A nanobody against a Neisseriales phage tail assembly protein

The starting design was a 115-residue nanobody (VHH), modelled against a phage tail assembly protein from Neisseriales, or possibly one domain of it.

Target sequence: MSEVRIQLSVPIKAHGEEITELVLRKPSPDEAKTIGVLPYRMNDYSSIPDINISAACRYVSLCAGIPPSSVDQMDIADLNTACWAVTGFFWQRGSQT

Starting design: QVQLQESGGGLVQPGGSLRLSCAASGSIDDNYPFGWYRQPPGKQREWVATILGSVFLKYADSVKGRFAISRDNAKNTVYLQMNDLKPEDTAVYYCNAFRLGRHSWGQGTQVTVSS

Here is the predicted structure of the unmutated complex.
Amino acid sequence: MSEVRIQLSVPIKAHGEEITELVLRKPSPDEAKTIGVLPYRMNDYSSIPDINISAACRYVSLCAGIPPSSVDQMDIADLNTACWAVTGFFWQRGSQT
Amino acid sequence: QVQLQESGGGLVQPGGSLRLSCAASGSIDDNYPFGWYRQPPGKQREWVATILGSVFLKYADSVKGRFAISRDNAKNTVYLQMNDLKPEDTAVYYCNAFRLGRHSWGQGTQVTVSS
Repeated sequence: MSEVRIQLSVPIKAHGEEITELVLRKPSPDEAKTIGVLPYRMNDYSSIPDINISAACRYVSLCAGIPPSSVDQMDIADLNTACWAVTGFFWQRGSQT
Repeated sequence: QVQLQESGGGLVQPGGSLRLSCAASGSIDDNYPFGWYRQPPGKQREWVATILGSVFLKYADSVKGRFAISRDNAKNTVYLQMNDLKPEDTAVYYCNAFRLGRHSWGQGTQVTVSS
């Protein structure tokens, strides 16, 4: 599955419309190069990578096709879910099916 | 939310080998970071190994070169191959999956390394 759908706990406004579901697609290599940083970093004390929240939020905006001002409207728990979703795309290899 | 069950623990002599398995209750994919942790007697749980996707592996210094983490998504299973075991490797071993901000832990499997 190349998309992640997130039901928002509060509506947000994007492109003049109210939305209640965020649809996140996988970023392209060109888009990742434009942002210029990964949304995560490996560490040496746990199996959970460290999130770069600033970068992850930029990936959320890009991958959902919404402006940064719309991301700023999100409930923080929804944003947390979205940040982890966009981060997970970086570990998802292409088709092996 | 995935449910995890460890197996493969037991009693082994120093220098021996064991392979731990962590069976997942549903399909797993490369979006699941997995880790192995252990809790030695009287000590806090400590990180042992990480597999991130299929290509990024990391180990605690104390186990580098002796332990190997792997995953087989077709079998919904993560493994920890433990070689050249030492008494200080004695612990309850736990697997952990992390997805979308949530942890899933297994119940643990006892490994005892003793003469």

Residues are numbered sequentially along each chain, with no antibody scheme. All structures were computed rather than measured, and every effect on binding reflects a prediction model's assessment of the interface.

The nanobody sat across a target loop, Met42 to Pro49, and a helix running through Trp84 and Trp91. Its framework residues Tyr37 and Trp47, with Thr50 and Lys58 of CDR2, lay along the loop, where Tyr37 hydrogen-bonded to the target's Ser47. Leu52 of CDR2 reached both loop and helix. From CDR1, Pro33 met the target's Trp91 and Asn31 its Gln92. From CDR3, Phe98 and Leu100 rested on the helix around Trp84, while Phe98 and His103 touched the target's Ile48.

Step 1. G35L, in CDR1, left computed binding about level with the starting design, which remained the running best. Glycine had only grazed the target's Ser47, whereas leucine rested against it. The binder's Thr50 and Lys58 gained hydrogen bonds to the target loop's backbone, but its Tyr37 lost a backbone bond and its packing with Ser47. The gains and losses may have cancelled.

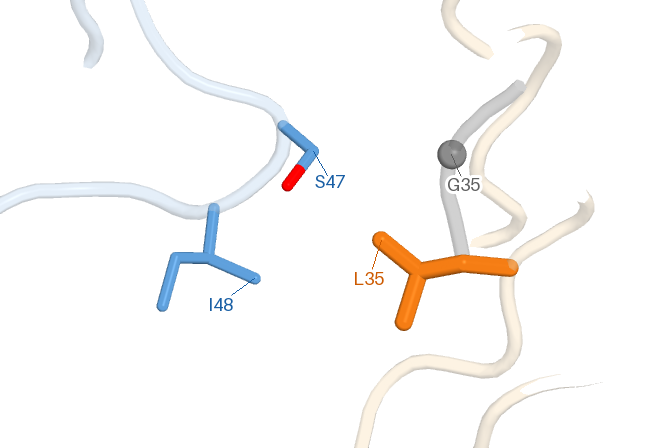
G35L beside the target's Ser47 and Ile48, with the old side chain gray, the new one orange and target residues blue, as in all close-ups. These views use one predicted model apiece and draw its polar contacts as dashes; the text follows the consensus of the predictions, so the two can differ.

Step 2. G35S ranked lower than the starting design and was dropped. With serine replacing the glycine near the target's Ser47, the model could not place the nanobody reliably, so there were no contacts to compare. A small polar group may be a poor fit here.

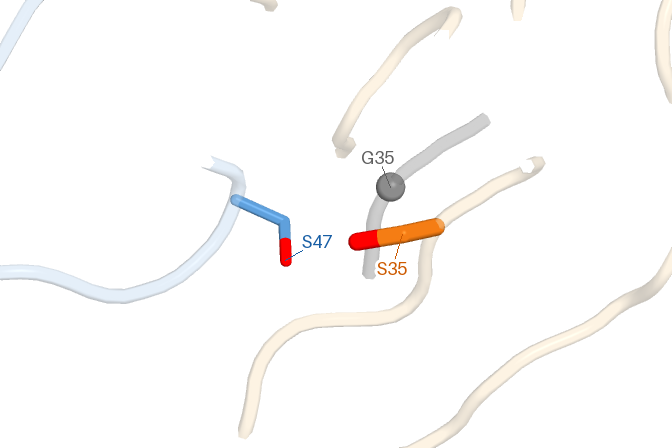
G35S with the target's Ser47.

Step 3. L52V, in CDR2, made the design far less likely to bind, by the model, and was discarded. Leucine had lain against the target's Met42, Pro49 and Trp91, a hydrophobic patch joining loop and helix. The valine variant had no dependable binding position. Valine is shorter and branches nearer the backbone, so it may have been unable to fill that patch.

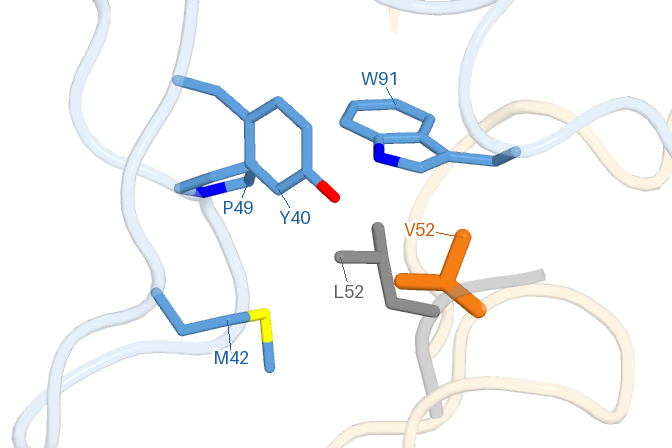
L52V, overlaid on the earlier design's pose, with the target's Tyr40, Met42, Pro49 and Trp91.

Step 4. G35I ranked higher and became the running best. Isoleucine made close contact with the target's Ser47, which glycine had hardly reached. The binder's Thr50 gained a hydrogen bond to the backbone of Ser47, and its Lys58 bonded to the backbone of Asn43 and Ser46. Its Tyr37 lost a backbone bond, and its Trp47 drew away from the target's Asp44 and Tyr45. Leucine had brought the same new bonds, so those alone cannot explain the gain. Isoleucine's shape may have filled the space while letting Tyr37 stay packed against Ser47.

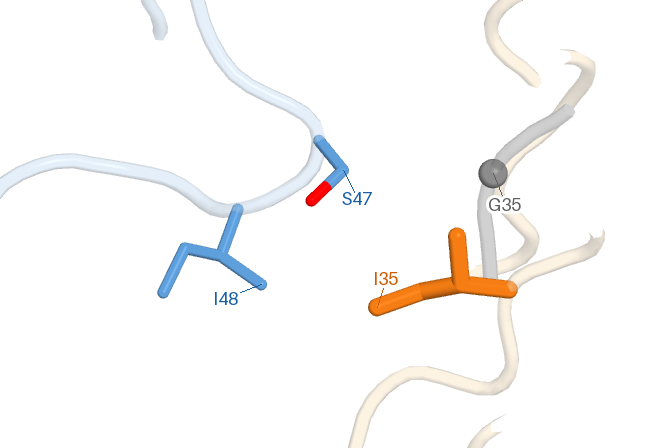
G35I next to the target's Ser47 and Ile48.

Step 5. With Y32L, in CDR1, computed binding went down, and tyrosine was retained. It had only brushed the target's Trp91, and leucine made no consistent contact with the target. So small a difference explains little, though the aromatic ring may have supported the shape of CDR1.

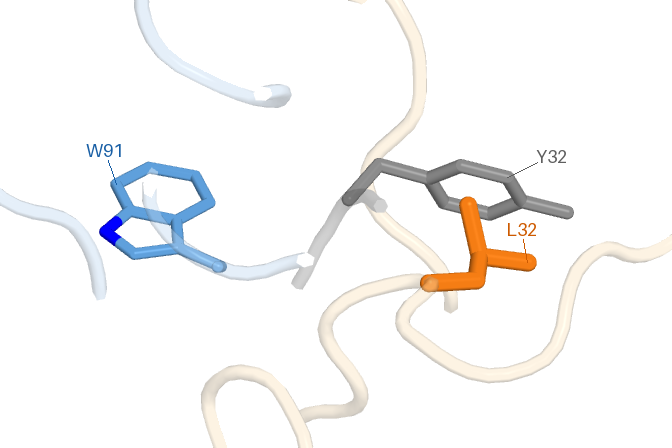
Y32L near the target's Trp91.

Step 6. K58Y, in CDR2, was predicted to be harmful and was not kept. Lysine had hydrogen-bonded to the backbone of the target's Asn43 and Ser46. Tyrosine instead leaned on Met42 and bonded to the backbone of Ser47, while the binder's Trp47 gained contact with Ser46. A flexible chain ending in an amine can serve several backbone carbonyls at once, which probably suited this loop better than a rigid ring with one hydroxyl.

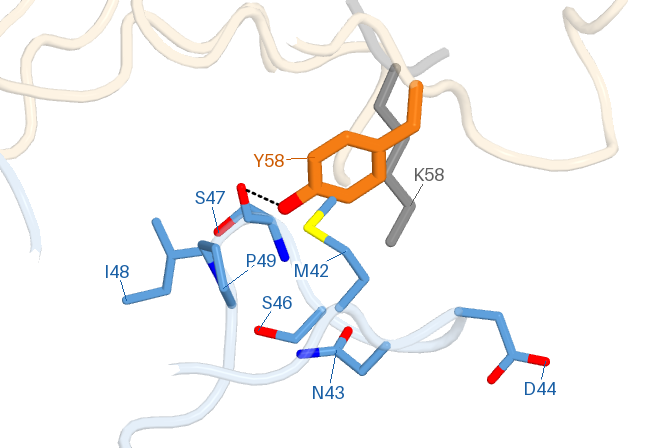
K58Y along the target loop, showing Met42, Asn43, Asp44 and Ser46 to Pro49.

Step 7. V55D, also in CDR2, raised computed binding and joined G35I in the running best. Valine had made only glancing contact with the target's Arg93, in the loop beyond the helix. Aspartate formed a salt bridge with it, and this pairing of opposite charges was the likeliest source of the gain. The binder's Lys58 also added a hydrogen bond to the target's Asn43, and its Trp47 settled against Ser46.

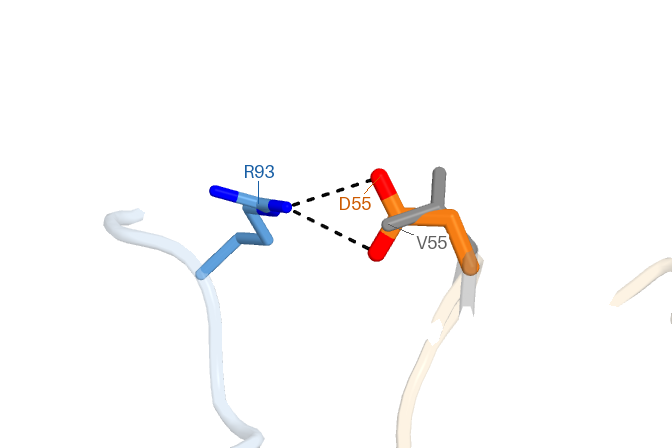
V55D with the target's Arg93.

Step 8. P33V, in CDR1, made the design more likely to bind, by the model, and was carried forward with G35I and V55D. Proline had touched the target's Ile48 and Trp91, while valine kept only Trp91. Nearby, the backbone of the binder's Asp30 gained a hydrogen bond to the target's Gln92, although Asn31 eased off the target's Gly88. The binder's Lys58 also came to rest against Ser47. Since the side chain itself gained no contact, the benefit may have come from releasing proline's constraint on the CDR1 backbone.

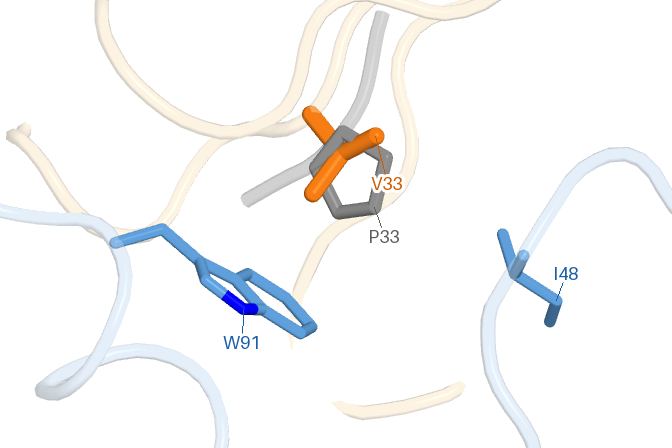
P33V with the target's Ile48 and Trp91.

Step 9. L52S ranked far lower than the running best and was set aside. Serine still touched the target's Trp91 but lacked leucine's reach to Met42 and Pro49. The binder's Asp30 also lost its bond to Gln92, and its Lys58 lost packing with the target's Ser47 and Ile48. A short polar side chain probably left much of the hydrophobic patch uncovered.

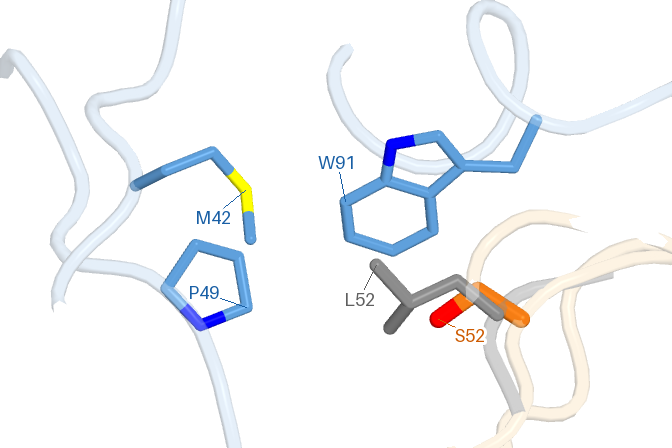
L52S with the target's Met42, Pro49 and Trp91.

Step 10. V33L was predicted to be harmless but no improvement, so valine stayed. Both side chains lay against the target's Trp91, and the only loss was the packing of the binder's Thr50 against the target's Ser47. This position seemed to accept either aliphatic side chain, with no reward for extra length.

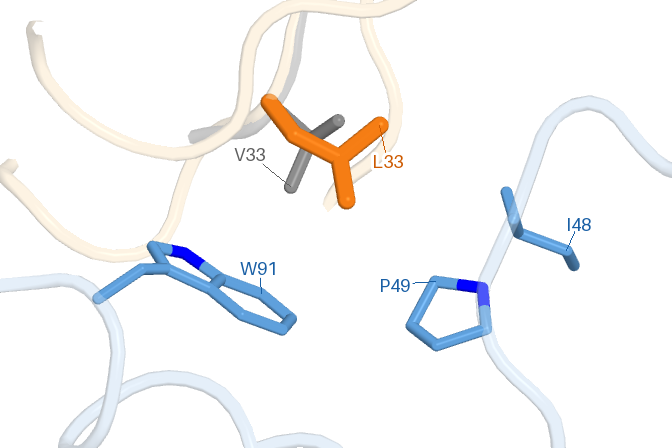
V33L with the target's Ile48, Pro49 and Trp91.

Step 11. Computed binding hardly moved with N31D, in CDR1, and the running best stood. Asparagine had skimmed the target's Val4, Gln92 and the helix from Trp84 to Phe89. Aspartate lightly touched only Met1 and Gln92. The binder's Ser54 gained hydrogen bonds to the backbone of the target's Trp91 and Arg93, while its Asp30 lost the bond to Gln92. Neither side chain was closely engaged, which may be why the added charge mattered little.

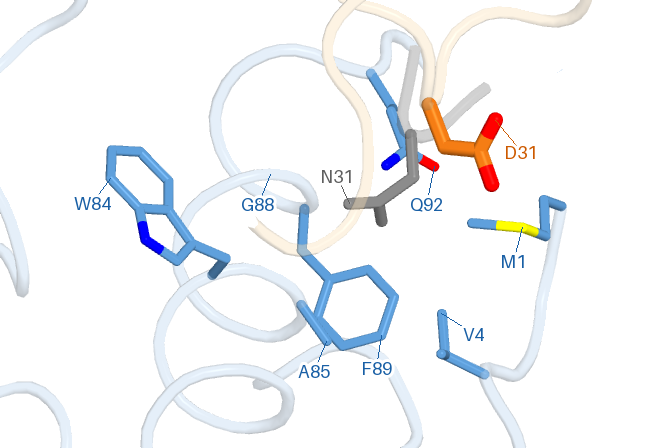
N31D among the target's Met1, Val4, Trp84, Ala85, Gly88, Phe89 and Gln92.

Step 12. L100G, in CDR3, sent computed binding sharply down and was rejected. Leucine had nestled against the target's Val4, on a strand, and Thr81 and Ala85, on the helix. Glycine came only within faint reach of Thr81 and Trp84. As in step 9, the binder's Asp30 and Lys58 lost contacts elsewhere. Removing the side chain probably took away a hydrophobic anchor, and glycine may also have loosened CDR3.

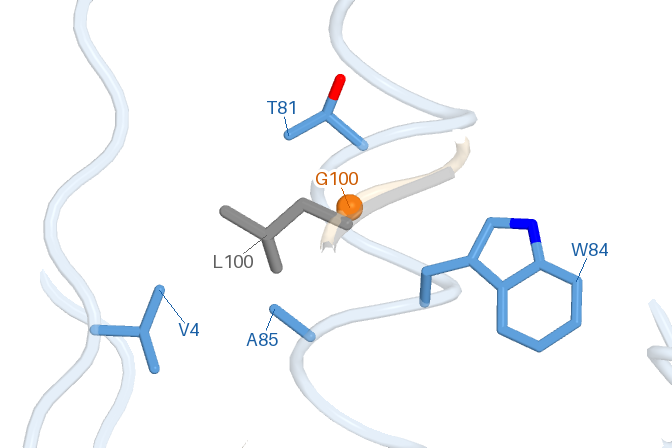
L100G with the target's Val4, Thr81, Trp84 and Ala85.

Step 13. L52I was predicted to be very harmful, and leucine remained. Isoleucine touched the same target residues, Met42, Pro49 and Trp91, so the contacts at this position did not explain the drop. Farther away, the binder's Asp30 lost its bond to Gln92 and its Lys58 lost packing with Ser47 and Ile48. The two side chains are equal in size, suggesting that the position of the branch mattered, either to the fit or to the conformation of CDR2.

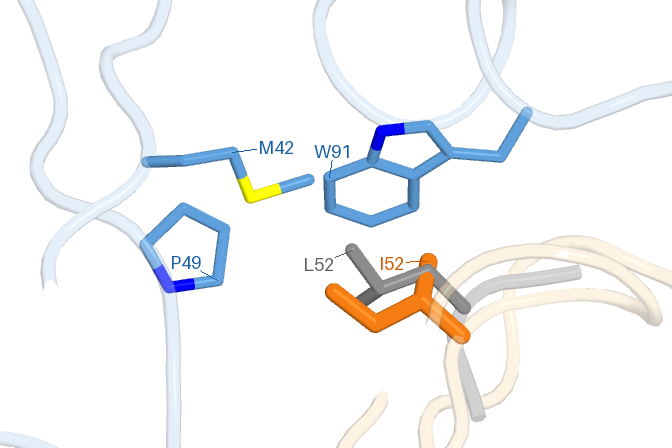
L52I against the target's Met42, Pro49 and Trp91.

Step 14. L52A ranked far below the running best and was not adopted. Alanine kept the contact with the target's Trp91 but gave up Met42 and Pro49, as serine had. Because alanine is nonpolar, polarity alone was unlikely to explain the serine result. Both were probably too short to span the patch.

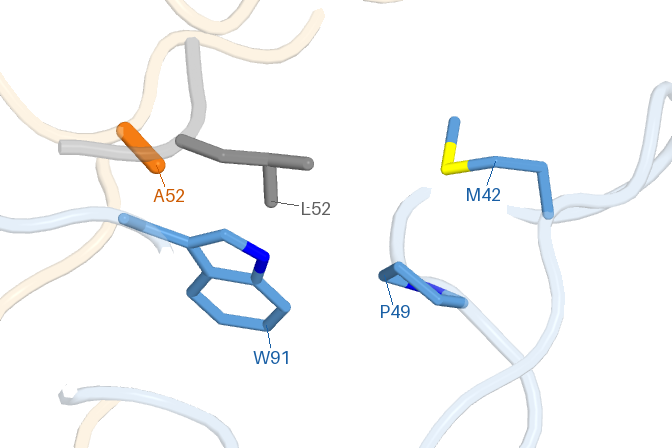
L52A with the target's Met42, Pro49 and Trp91.

Step 15. I35T left the design much less likely to bind, by the model, so isoleucine stayed. Threonine kept the contact with the target's Ser47 and added a hydrogen bond to it. The binder's Val33 also reached the target's Ile48, and its Ser54 bonded to the backbone of Trp91. However, the binder's Tyr37 and Lys58 lost their packing against Ser47, and its Thr50 lost the bond to that residue's backbone. Together with step 2, this suggested that position 35 was better served by nonpolar bulk than by a hydroxyl, even one that found a partner.

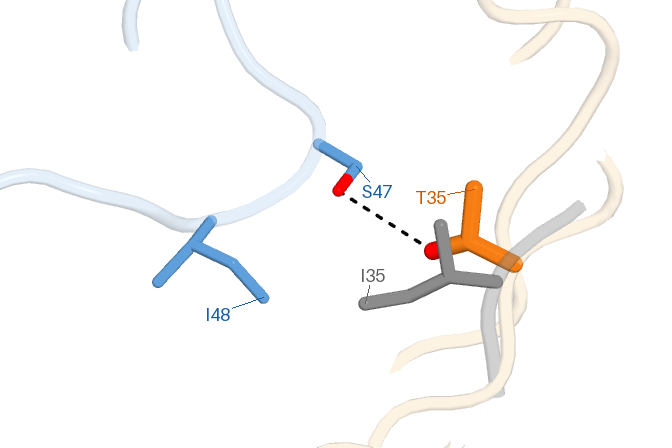
I35T beside the target's Ser47 and Ile48.

Step 16. F98Y, in CDR3, lowered computed binding and was not carried forward. Both rings lay against the target's Ile48 and Trp84, so the contacts offered no explanation. The added hydroxyl made no hydrogen bond to the target and may have been costly to accommodate among nonpolar neighbours.

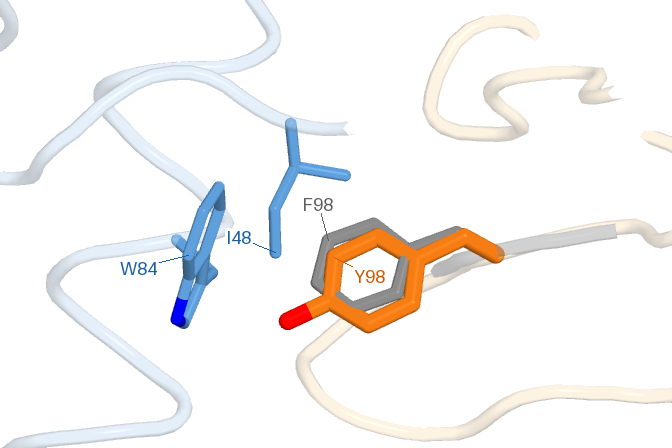
F98Y with the target's Ile48 and Trp84.

Step 17. L52D ranked far lower, leaving the running best unchanged. Where leucine had covered the target's Met42, Pro49 and Trp91, aspartate gave no trustworthy arrangement of the complex. It branches at the same carbon as leucine, but burying its charge against a hydrophobic patch would be expected to carry a heavy cost.

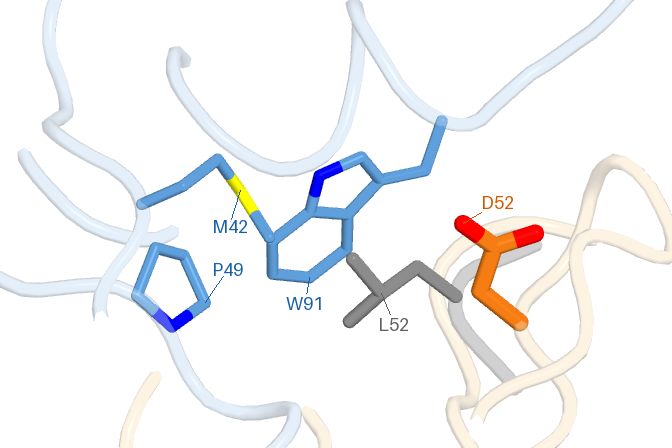
L52D with the target's Met42, Pro49 and Trp91.

The best design overall was the one from step 8, carrying P33V, G35I and V55D. It ranked far higher than the start, and its interface was predicted with confidence.

Final design: QVQLQESGGGLVQPGGSLRLSCAASGSIDDNYVFIWYRQPPGKQREWVATILGSDFLKYADSVKGRFAISRDNAKNTVYLQMNDLKPEDTAVYYCNAFRLGRHSWGQGTQVTVSS

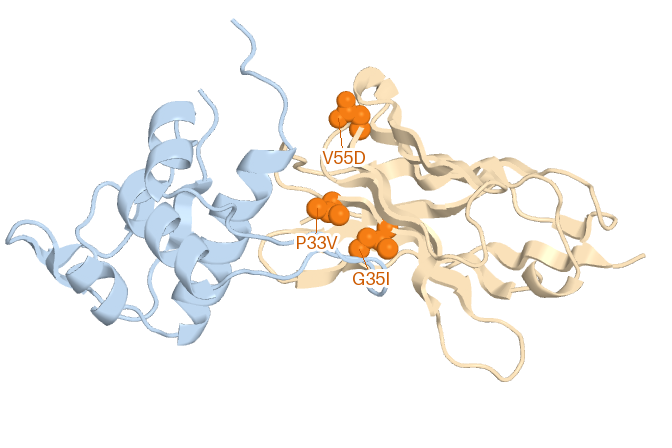
The whole final complex, with the target pale blue, the binder pale orange and the side chains that differ from the start as orange spheres.

The predictions favored a binder that held the target's loop and helix together with closely fitted hydrophobic side chains. Binder position 52 needed leucine against the target's Met42, Pro49 and Trp91, and even isoleucine and valine ranked far lower. In CDR3, the model preferred Leu100 against the target's Val4, Thr81 and Ala85, and Phe98 against its Ile48 and Trp84. Position 35 did best with isoleucine against the target's Ser47, which was also held by the binder's Tyr37, Trp47 and Thr50, none of them varied. Position 33 accepted valine or leucine against Trp91, and position 32 did better with tyrosine than leucine.

Charge was favored where it had suitable partners: the binder's Asp55 opposite the target's Arg93, and its Lys58 along the backbone of Asn43 and Ser46. Position 31 tolerated either asparagine or aspartate. The predictions argued against shortening, rebranching or charging Leu52, removing the side chain of Leu100, putting tyrosine at position 58, and introducing a hydroxyl at position 35 or 98.